The target is an HTH hxlR-type domain-containing protein.

Target sequence: MDCSNENNINYPFLNKYSCPVEAMVEVIGGKWKGVILYHLLDGTKRFNELKRLKPNITQRMLTLQLRELEADGIIHREVYREVPPKVEYSLTELGESLRPMILLMMEWATHNMEKVLESRNMKNNS

Starting minibinder sequence: MSPLIREFRELLRRARDEARRRGSERQRALLYAFLQVFAHLVNASGRDRMTPEDVEEMAAEIAQ

Predicted structure:
Amino acid sequence: MDCSNENNINYPFLNKYSCPVEAMVEVIGGKWKGVILYHLLDGTKRFNELKRLKPNITQRMLTLQLRELEADGIIHREVYREVPPKVEYSLTELGESLRPMILLMMEWATHNMEKVLESRNMKNNS
Amino acid sequence: MSPLIREFRELLRRARDEARRRGSERQRALLYAFLQVFAHLVNASGRDRMTPEDVEEMAAEIAQ
Repeated sequence: MDCSNENNINYPFLNKYSCPVEAMVEVIGGKWKGVILYHLLDGTKRFNELKRLKPNITQRMLTLQLRELEADGIIHREVYREVPPKVEYSLTELGESLRPMILLMMEWATHNMEKVLESRNMKNNS
Repeated sequence: MSPLIREFRELLRRARDEARRRGSERQRALLYAFLQVFAHLVNASGRDRMTPEDVEEMAAEIAQ
């Protein structure tokens, strides 16, 4: 990364990518992770609250997405000792640092997706 | 400095502190990527401006 005020690049992770957007997509990309993270901006959620986001996500697929986000340090999974056990998901500080970017992406989509869908529908009908 | 950039800067500091507590070189490296993408998005939006000097200052904070 060119913003290394240290001349020593001690972050081999960044050496793998041709640009930071590639790293971002690896961490938050795909069908589900962006939507999960957007809803976690509103606070801590239980598994079933997240599952209702899209009817077609399976329980196994949602579990996989959450495990990947947890492994990357983006979300935190907390298990409370009560009967029955309560499992909650929340953003870590690393995850919270994505908030401004997630909101910018939402704003772009709000202003532009109608045009994109119209263009897509015209191609499908012609 | 705009409220959006100030908020992001504070979030970066908190994330840097967390990464440092965990000893996670990977999480710290991600913050550099997030900074680069955020600066690009802000400048492309036309709302606010992040200069290269702003980016360099925030990168130095990540390294602390």

All structures and binding effects described here are predicted from modelled interfaces rather than measured.

## Design 1: F8Q+A29E+V37F

The bottom line on F8Q+A29E+V37F is improved predicted binding. In the binder's first helix, Gln8 keeps the old phenylalanine's contact with target Pro100 and adds a hydrogen bond to the Ser97 backbone. In the second helix, Glu29 stays against target Phe13 and gains a salt bridge to Lys16, while Phe37 puts a larger side chain on the patch that valine covered: target Pro20, Val21, Met24 and Met101. This comparison cannot apportion the credit. The variant becomes the working design.

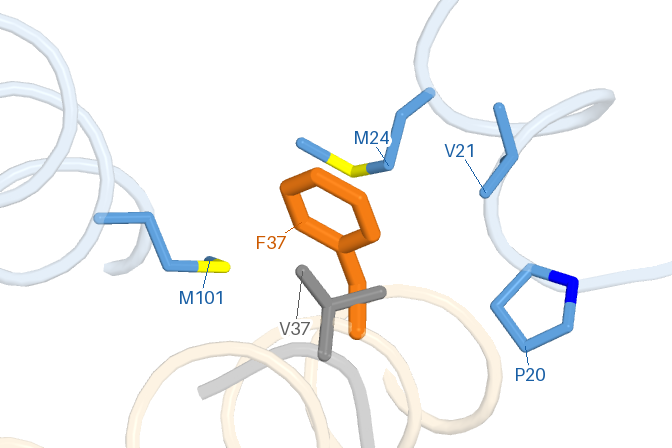
V37F beside target Pro20, Val21, Met24 and Met101, with the old side chain gray, the new one orange and target residues blue. Throughout, dashed lines are the polar contacts of just the one model drawn; the description keeps to bonds found in a majority of the models.

## Design 2: E7K+F34A

The E7K+F34A variant is set against the working design, and its predicted binding is far inferior. Binder Phe34, in the second helix, rests on target Met24, Leu94, Leu98 and Met101; alanine hardly reaches this hydrophobic surface. Lys7 loses glutamate's glancing contact with target Arg99 and Pro100. The lost ring is the likelier cause, although neither replacement is isolated.

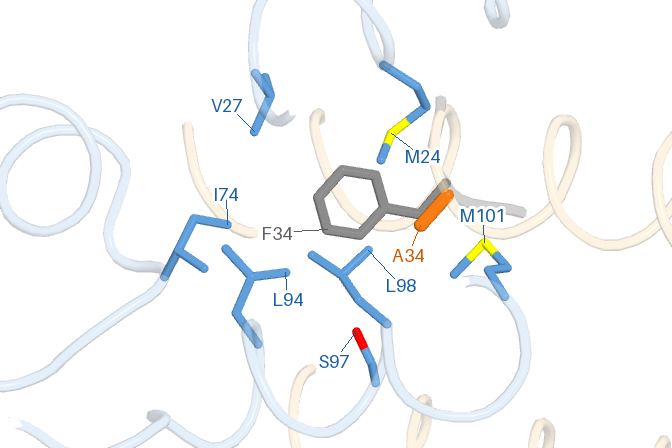
F34A with target Met24, Leu94, Leu98 and Met101.

## Design 3: L12F+E18I+F38W

Following L12F+E18I+F38W, the complex is predicted to be much less stable, and no reliable binding arrangement emerges. Isoleucine cannot reproduce the side-chain hydrogen bonds from binder Glu18 to the backbone of target Glu93 and Leu94. Tryptophan may crowd the site of binder Phe38 on target Pro100 and Met101. Binder Leu12 only grazes the target, at Ser97.

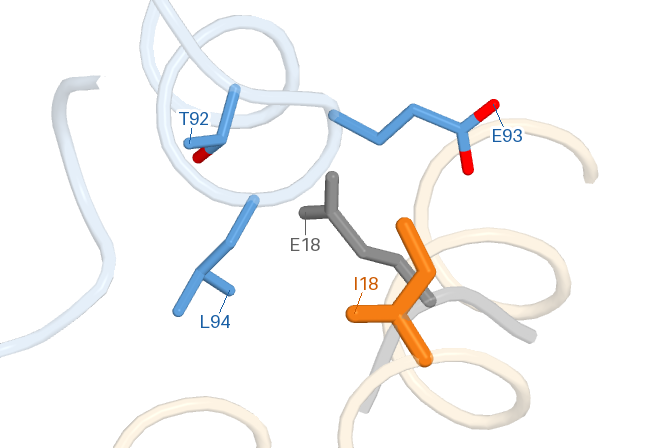
E18I with target Thr92, Glu93 and Leu94.

## Design 4: Q8F

As for Q8F, the binder is predicted to end up binding much worse. The restored phenylalanine still meets target Pro100 but cannot hydrogen-bond to the Ser97 backbone, and binder Glu18 also loses its bond to target Leu94. This lone reversion suggests that Gln8 contributes to the gain in design 1.

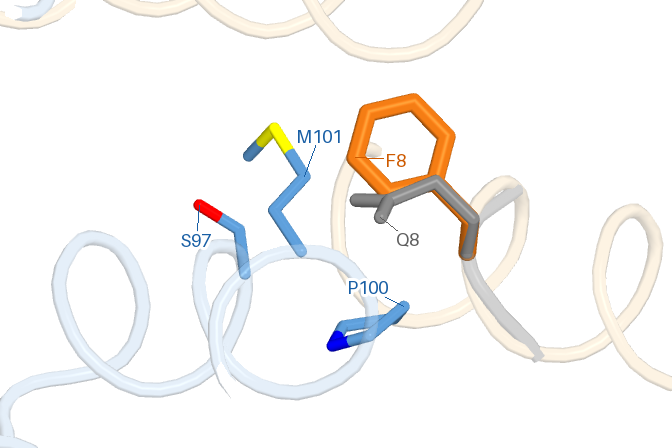
Q8F with target Ser97, Pro100 and Met101.

## Design 5: A59L

A59L yields a binder predicted to hold the target more tightly. Alanine, in the binder's third helix, makes no lasting contact, whereas leucine reaches target Tyr11. Binder Leu4 and Arg26 also settle against target Pro100 and Asp72, respectively, while binder Phe38 leaves Pro100. The benefit may come from the added nonpolar contact or from this wider adjustment. Leu59 joins the working design.

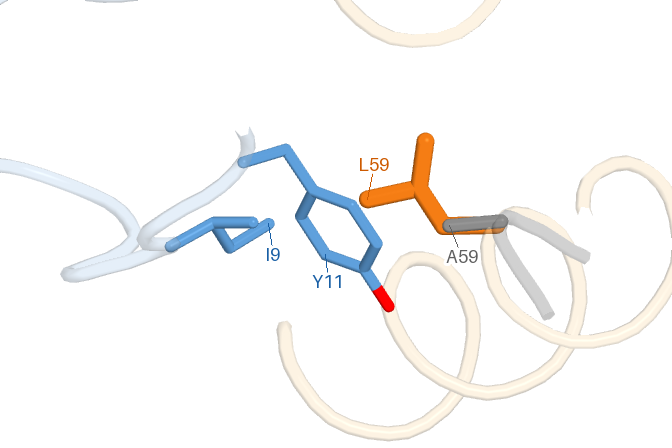
A59L with target Ile9 and Tyr11.

## Design 6: R14E+L30A

The binder bearing R14E+L30A is expected to stick far worse than the working design, and its placement becomes uncertain. Binder Arg14 lies against target Glu93, so glutamate there would bring like charges together. Alanine at binder position 30 would give up much of leucine's contact with target Val27, Asp72 and Leu94. Either could account for the loss.

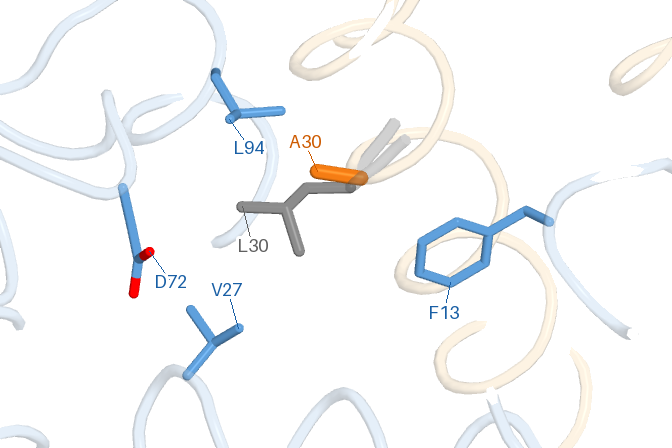
L30A, overlaid on the earlier design's pose, with target Phe13, Val27, Asp72 and Leu94.

## Design 7: L12W

For L12W, the bottom line is much poorer predicted binding, with no dependable model of the complex. Binder Leu12 merely brushes target Ser97, so its contacts do not explain the result. The position may instead matter to the packing of the binder's own helices.

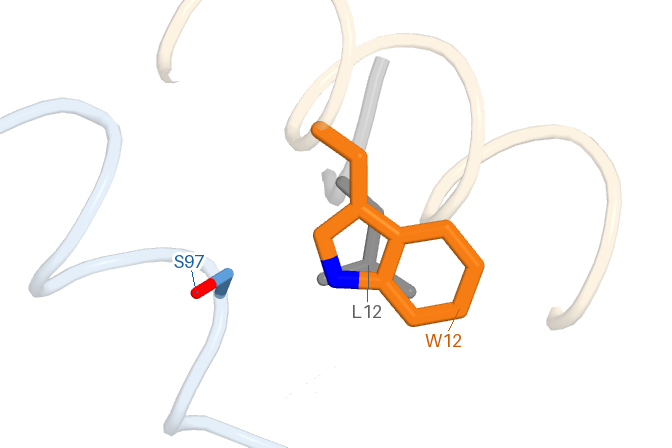
L12W beside target Ser97.

## Design 8: R14I+E29T

Set against the working design, R14I+E29T is far inferior in predicted binding. Binder Ile14 and Thr29 still touch target Glu93 and Phe13, respectively, but neither is charged. Nearby, binder Glu18 loses its hydrogen bonds to the backbone of target Glu93 and Leu94 and sits close to the like charge of Glu93. Arginine may help these acids tolerate each other, which would also fit design 6, though position 14 is never changed alone.

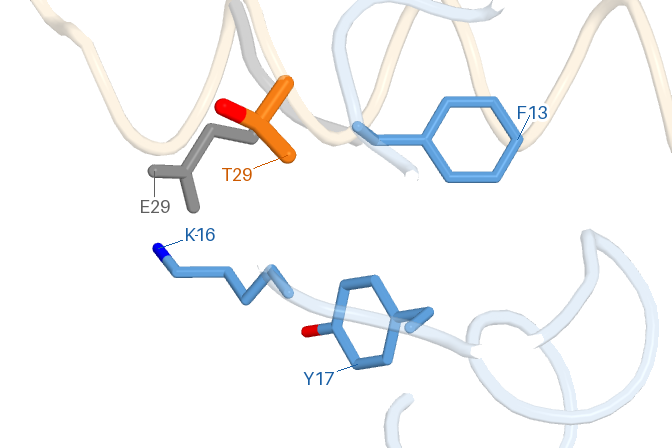
E29T with target Phe13, Lys16 and Tyr17.

## Design 9: L12V+F38K

After L12V+F38K, the modelled complex is much less stable and has no well-defined geometry. Lysine would place a charge where binder Phe38 meets nonpolar target Met101, a plausible penalty. Valine might also disturb the binder's internal packing at position 12; the two effects cannot be separated.

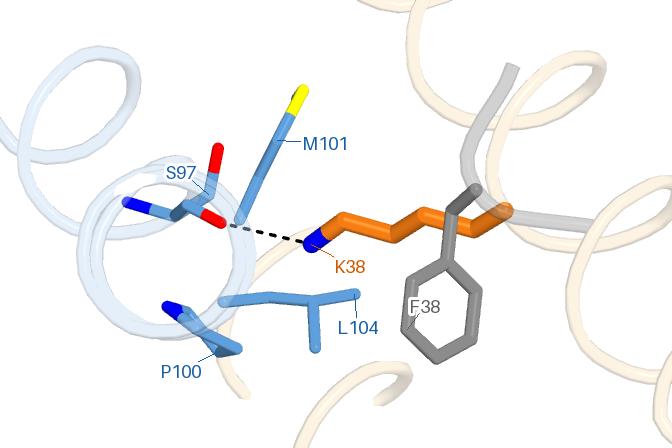
F38K with target Ser97, Pro100, Met101 and Leu104.

## Design 10: Q8F+F34R+F37V

With Q8F+F34R+F37V, predicted binding ends up far worse, and the binder cannot be placed reliably. Q8F is already costly alone. Arg34 would additionally push a charge among target Met24, Val27, Leu94, Leu98 and Met101. Val37 restores the smaller starting residue, whose own effect is hidden here.

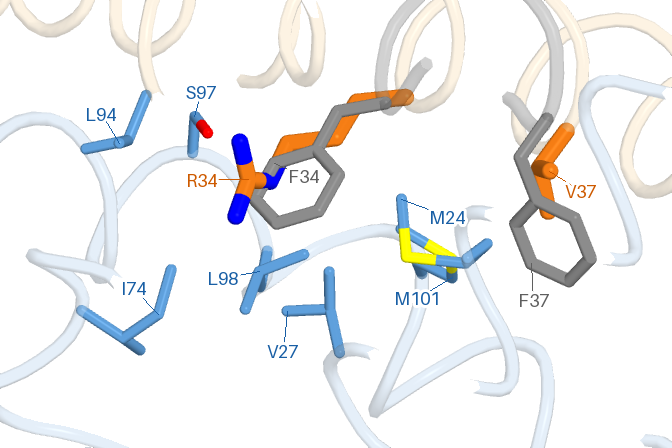
F34R and F37V with target Met24, Val27, Leu94, Leu98 and Met101.

## Design 11: F34Y+F38L

F34Y+F38L yields a much looser binder in the prediction, without a trustworthy bound position. Tyrosine adds a hydroxyl to the binder ring facing target Met24, Val27, Leu94, Leu98 and Met101. Leucine keeps position 38 nonpolar but offers target Met101 a different shape. The pair does not show which change matters.

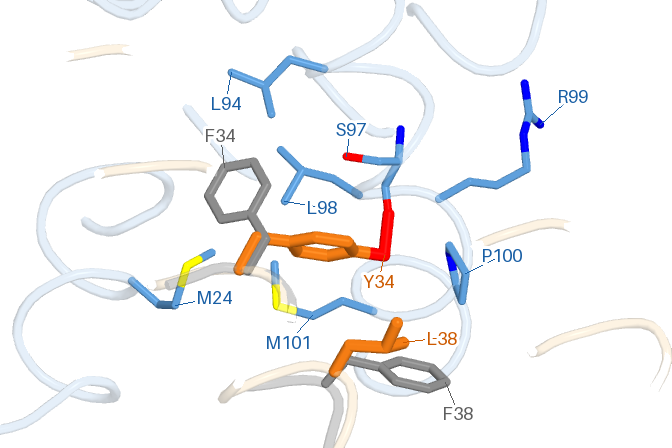
F34Y and F38L with target Met24, Leu94, Leu98, Pro100 and Met101.

## Design 12: L11A

The binder carrying L11A is predicted to stick less well than the working design. Leu11, in its first helix, spans target Glu96, Ser97 and Pro100, whereas alanine reaches only Ser97. The smaller covered surface probably explains the loss, which new contacts from binder Phe34 to target Ile74 and binder Phe38 to target Pro100 do not offset.

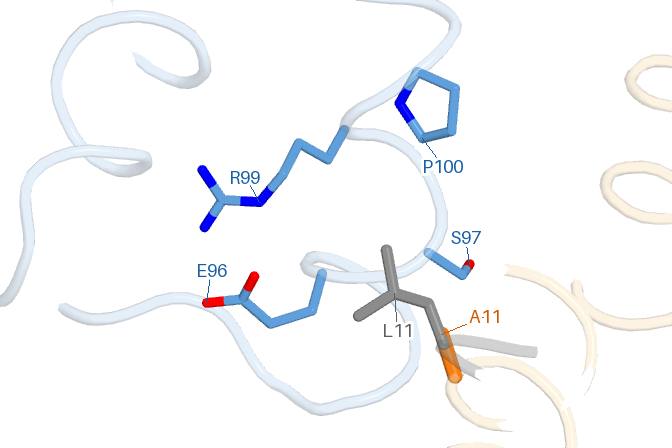
L11A with target Glu96, Ser97, Arg99 and Pro100.

## Design 13: F34Y

The bottom line on F34Y alone is far poorer predicted binding, again with uncertain placement. The hydroxyl probably finds neither room nor a polar partner among the target's hydrophobic side chains. Together with the alanine and arginine variants, this suggests that binder position 34 needs a large, closely fitting, wholly nonpolar residue. F34Y could by itself account for design 11.

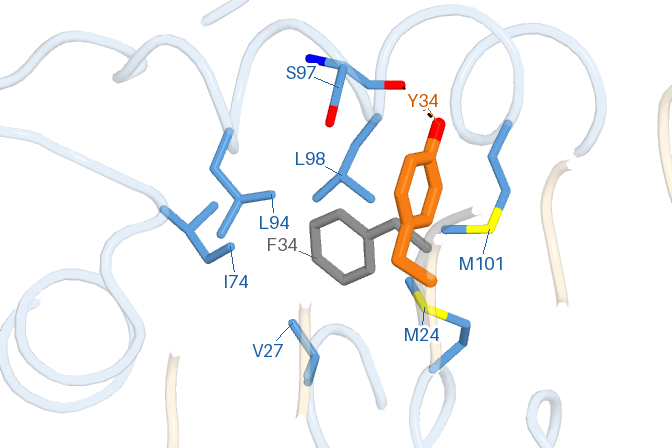
F34Y with target Met24, Val27, Ile74, Leu94, Leu98 and Met101.

## Design 14: R26P+E29F+S45R

Compared with the working design, R26P+E29F+S45R shows far inferior predicted binding and no convincing docked arrangement. Proline removes the salt bridge from binder Arg26 to target Asp72 and may distort the second helix. Phe29 and Arg45 add bulk where their predecessors meet target Phe13 and Leu104, respectively. No single cause can be assigned.

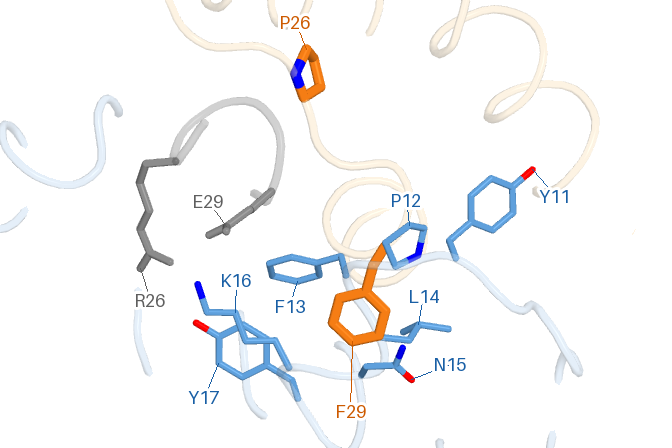
R26P and E29F, overlaid on the earlier design's pose, with target Tyr11, Phe13, Lys16 and Tyr17.

## Design 15: A33V+H40Q

Following A33V+H40Q, the complex is predicted to be more stable. In the binder's second helix, Ala33 touches target Phe13, whereas valine lies against Ala23 and Met24. Gln40 rests on target Pro20, which histidine only skims. Binder Leu30 and Phe34 both gain target Ile74, although binder Leu59 leaves target Tyr11 and binder Leu41 leaves target Met105. A snugger fit of this helix may explain the gain, and both replacements enter the working design.

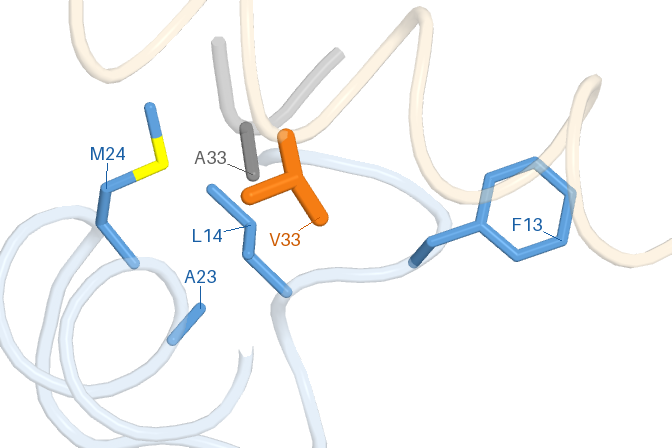
A33V with target Phe13, Leu14, Ala23 and Met24.

## Design 16: L31D

As for L31D, the binder is expected to bind far worse, and its position on the target is unresolved. Binder Leu31 makes a hydrophobic contact with target Leu94. Aspartate is shorter, charged and less suited to a helix, so it probably sacrifices that contact and is costly to bury.

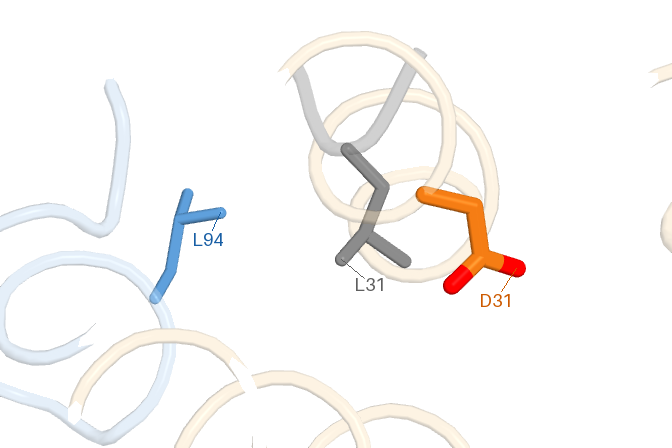
L31D, overlaid on the earlier design's pose, beside target Leu94.

## Design 17: L30F+V33E+F37Y

L30F+V33E+F37Y yields a binder predicted to be much looser, with no credible bound geometry. Phe30 may overfill leucine's space among target Val27, Asp72, Ile74 and Leu94. Glu33 would bring a charge to target Ala23 and Met24, and Tyr37 a hydroxyl to the nonpolar patch around target Val21 and Met101. Any of these could be responsible.

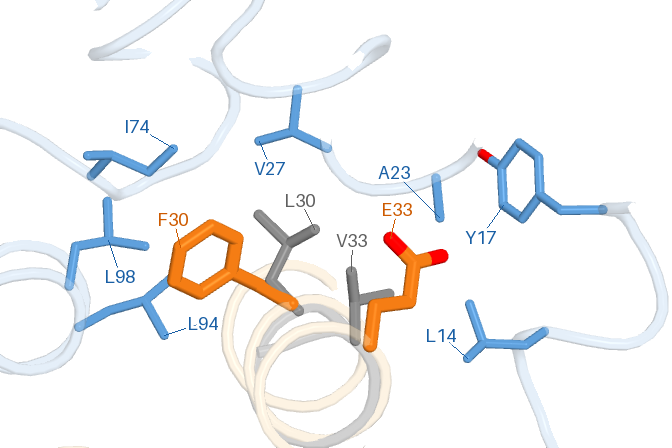
L30F and V33E, overlaid on the earlier design's pose, with target Ala23, Val27, Ile74 and Leu94.

## Design 18: R47Q

The binder bearing R47Q is predicted to stick far worse than the working design. Arg47, in a binder loop, lies against target Leu104 and forms a salt bridge with Glu107. The shorter, neutral glutamine maintains neither interaction, suggesting that arginine's reach and charge secure this edge of the interface.

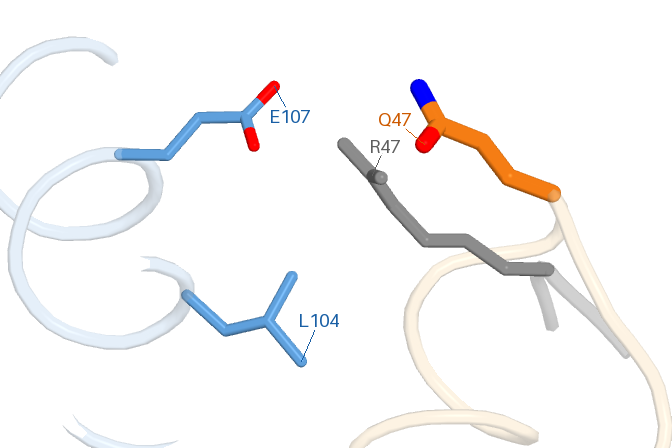
R47Q with target Leu104 and Glu107.

## Design 19: Y32A+R47W+E56S

For Y32A+R47W+E56S, the bottom line is poorer predicted binding. Ala32 loses tyrosine's contact with target Phe13, and Ser56 hardly reaches target Ile9, which glutamate touches. Trp47 gives up the salt bridge to target Glu107 but stays on Leu104. That retained contact may be why the loss is milder than with R47Q, although the other replacements cloud the comparison.

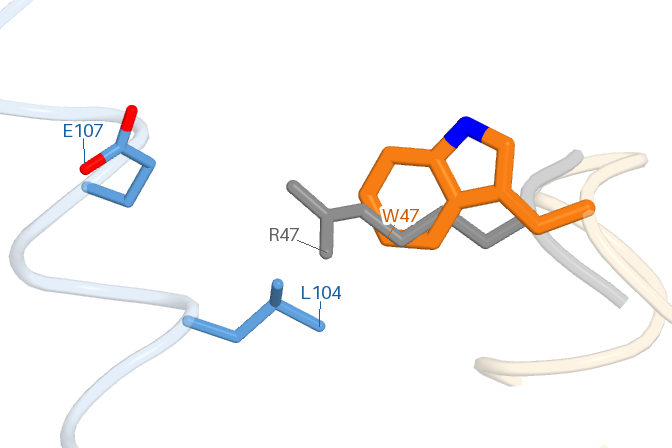
R47W with target Leu104 and Glu107.

## Final design and target preferences

The best overall is design 15, which carries F8Q+A29E+A33V+V37F+H40Q+A59L. It is predicted to bind far better than the starting binder, through a confidently modelled interface.

Final sequence: MSPLIREQRELLRRARDEARRRGSERQRELLYVFLQFFAQLVNASGRDRMTPEDVEEMLAEIAQ

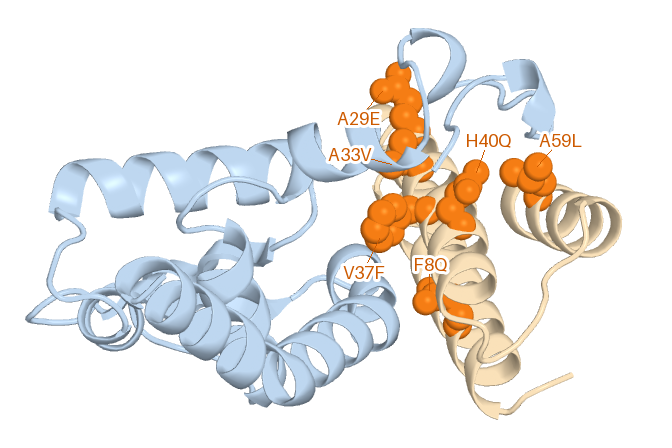
The final complex, with the target pale blue, the binder pale orange and side chains that differ from the start as orange spheres.

The predictions favor a nonpolar face on the binder's second helix, with Phe34 at its center against target Met24, Ile74, Leu94, Leu98 and Met101. Leu31 covers target Leu94. Leu30, Val33, Phe37 and Phe38 extend this face and Gln40 borders it, though none is tested alone. On the first helix, Leu11 is preferred to alanine, and Leu12 to tryptophan. On the third, leucine is favored over alanine at position 59, although its target contact does not persist.

Around this core, the predictions favor polar side chains with specific partners. The clearest are binder Gln8 for the target Ser97 backbone and binder Arg47 for target Glu107. Less directly supported are binder Glu18 for the backbone of target Glu93 and Leu94, and binder Arg14 and Arg26 for target Glu93 and Asp72, respectively. The changes to avoid are those that put a charge or hydroxyl into the hydrophobic face, trim its large side chains, or remove the surrounding hydrogen bonds and salt bridges.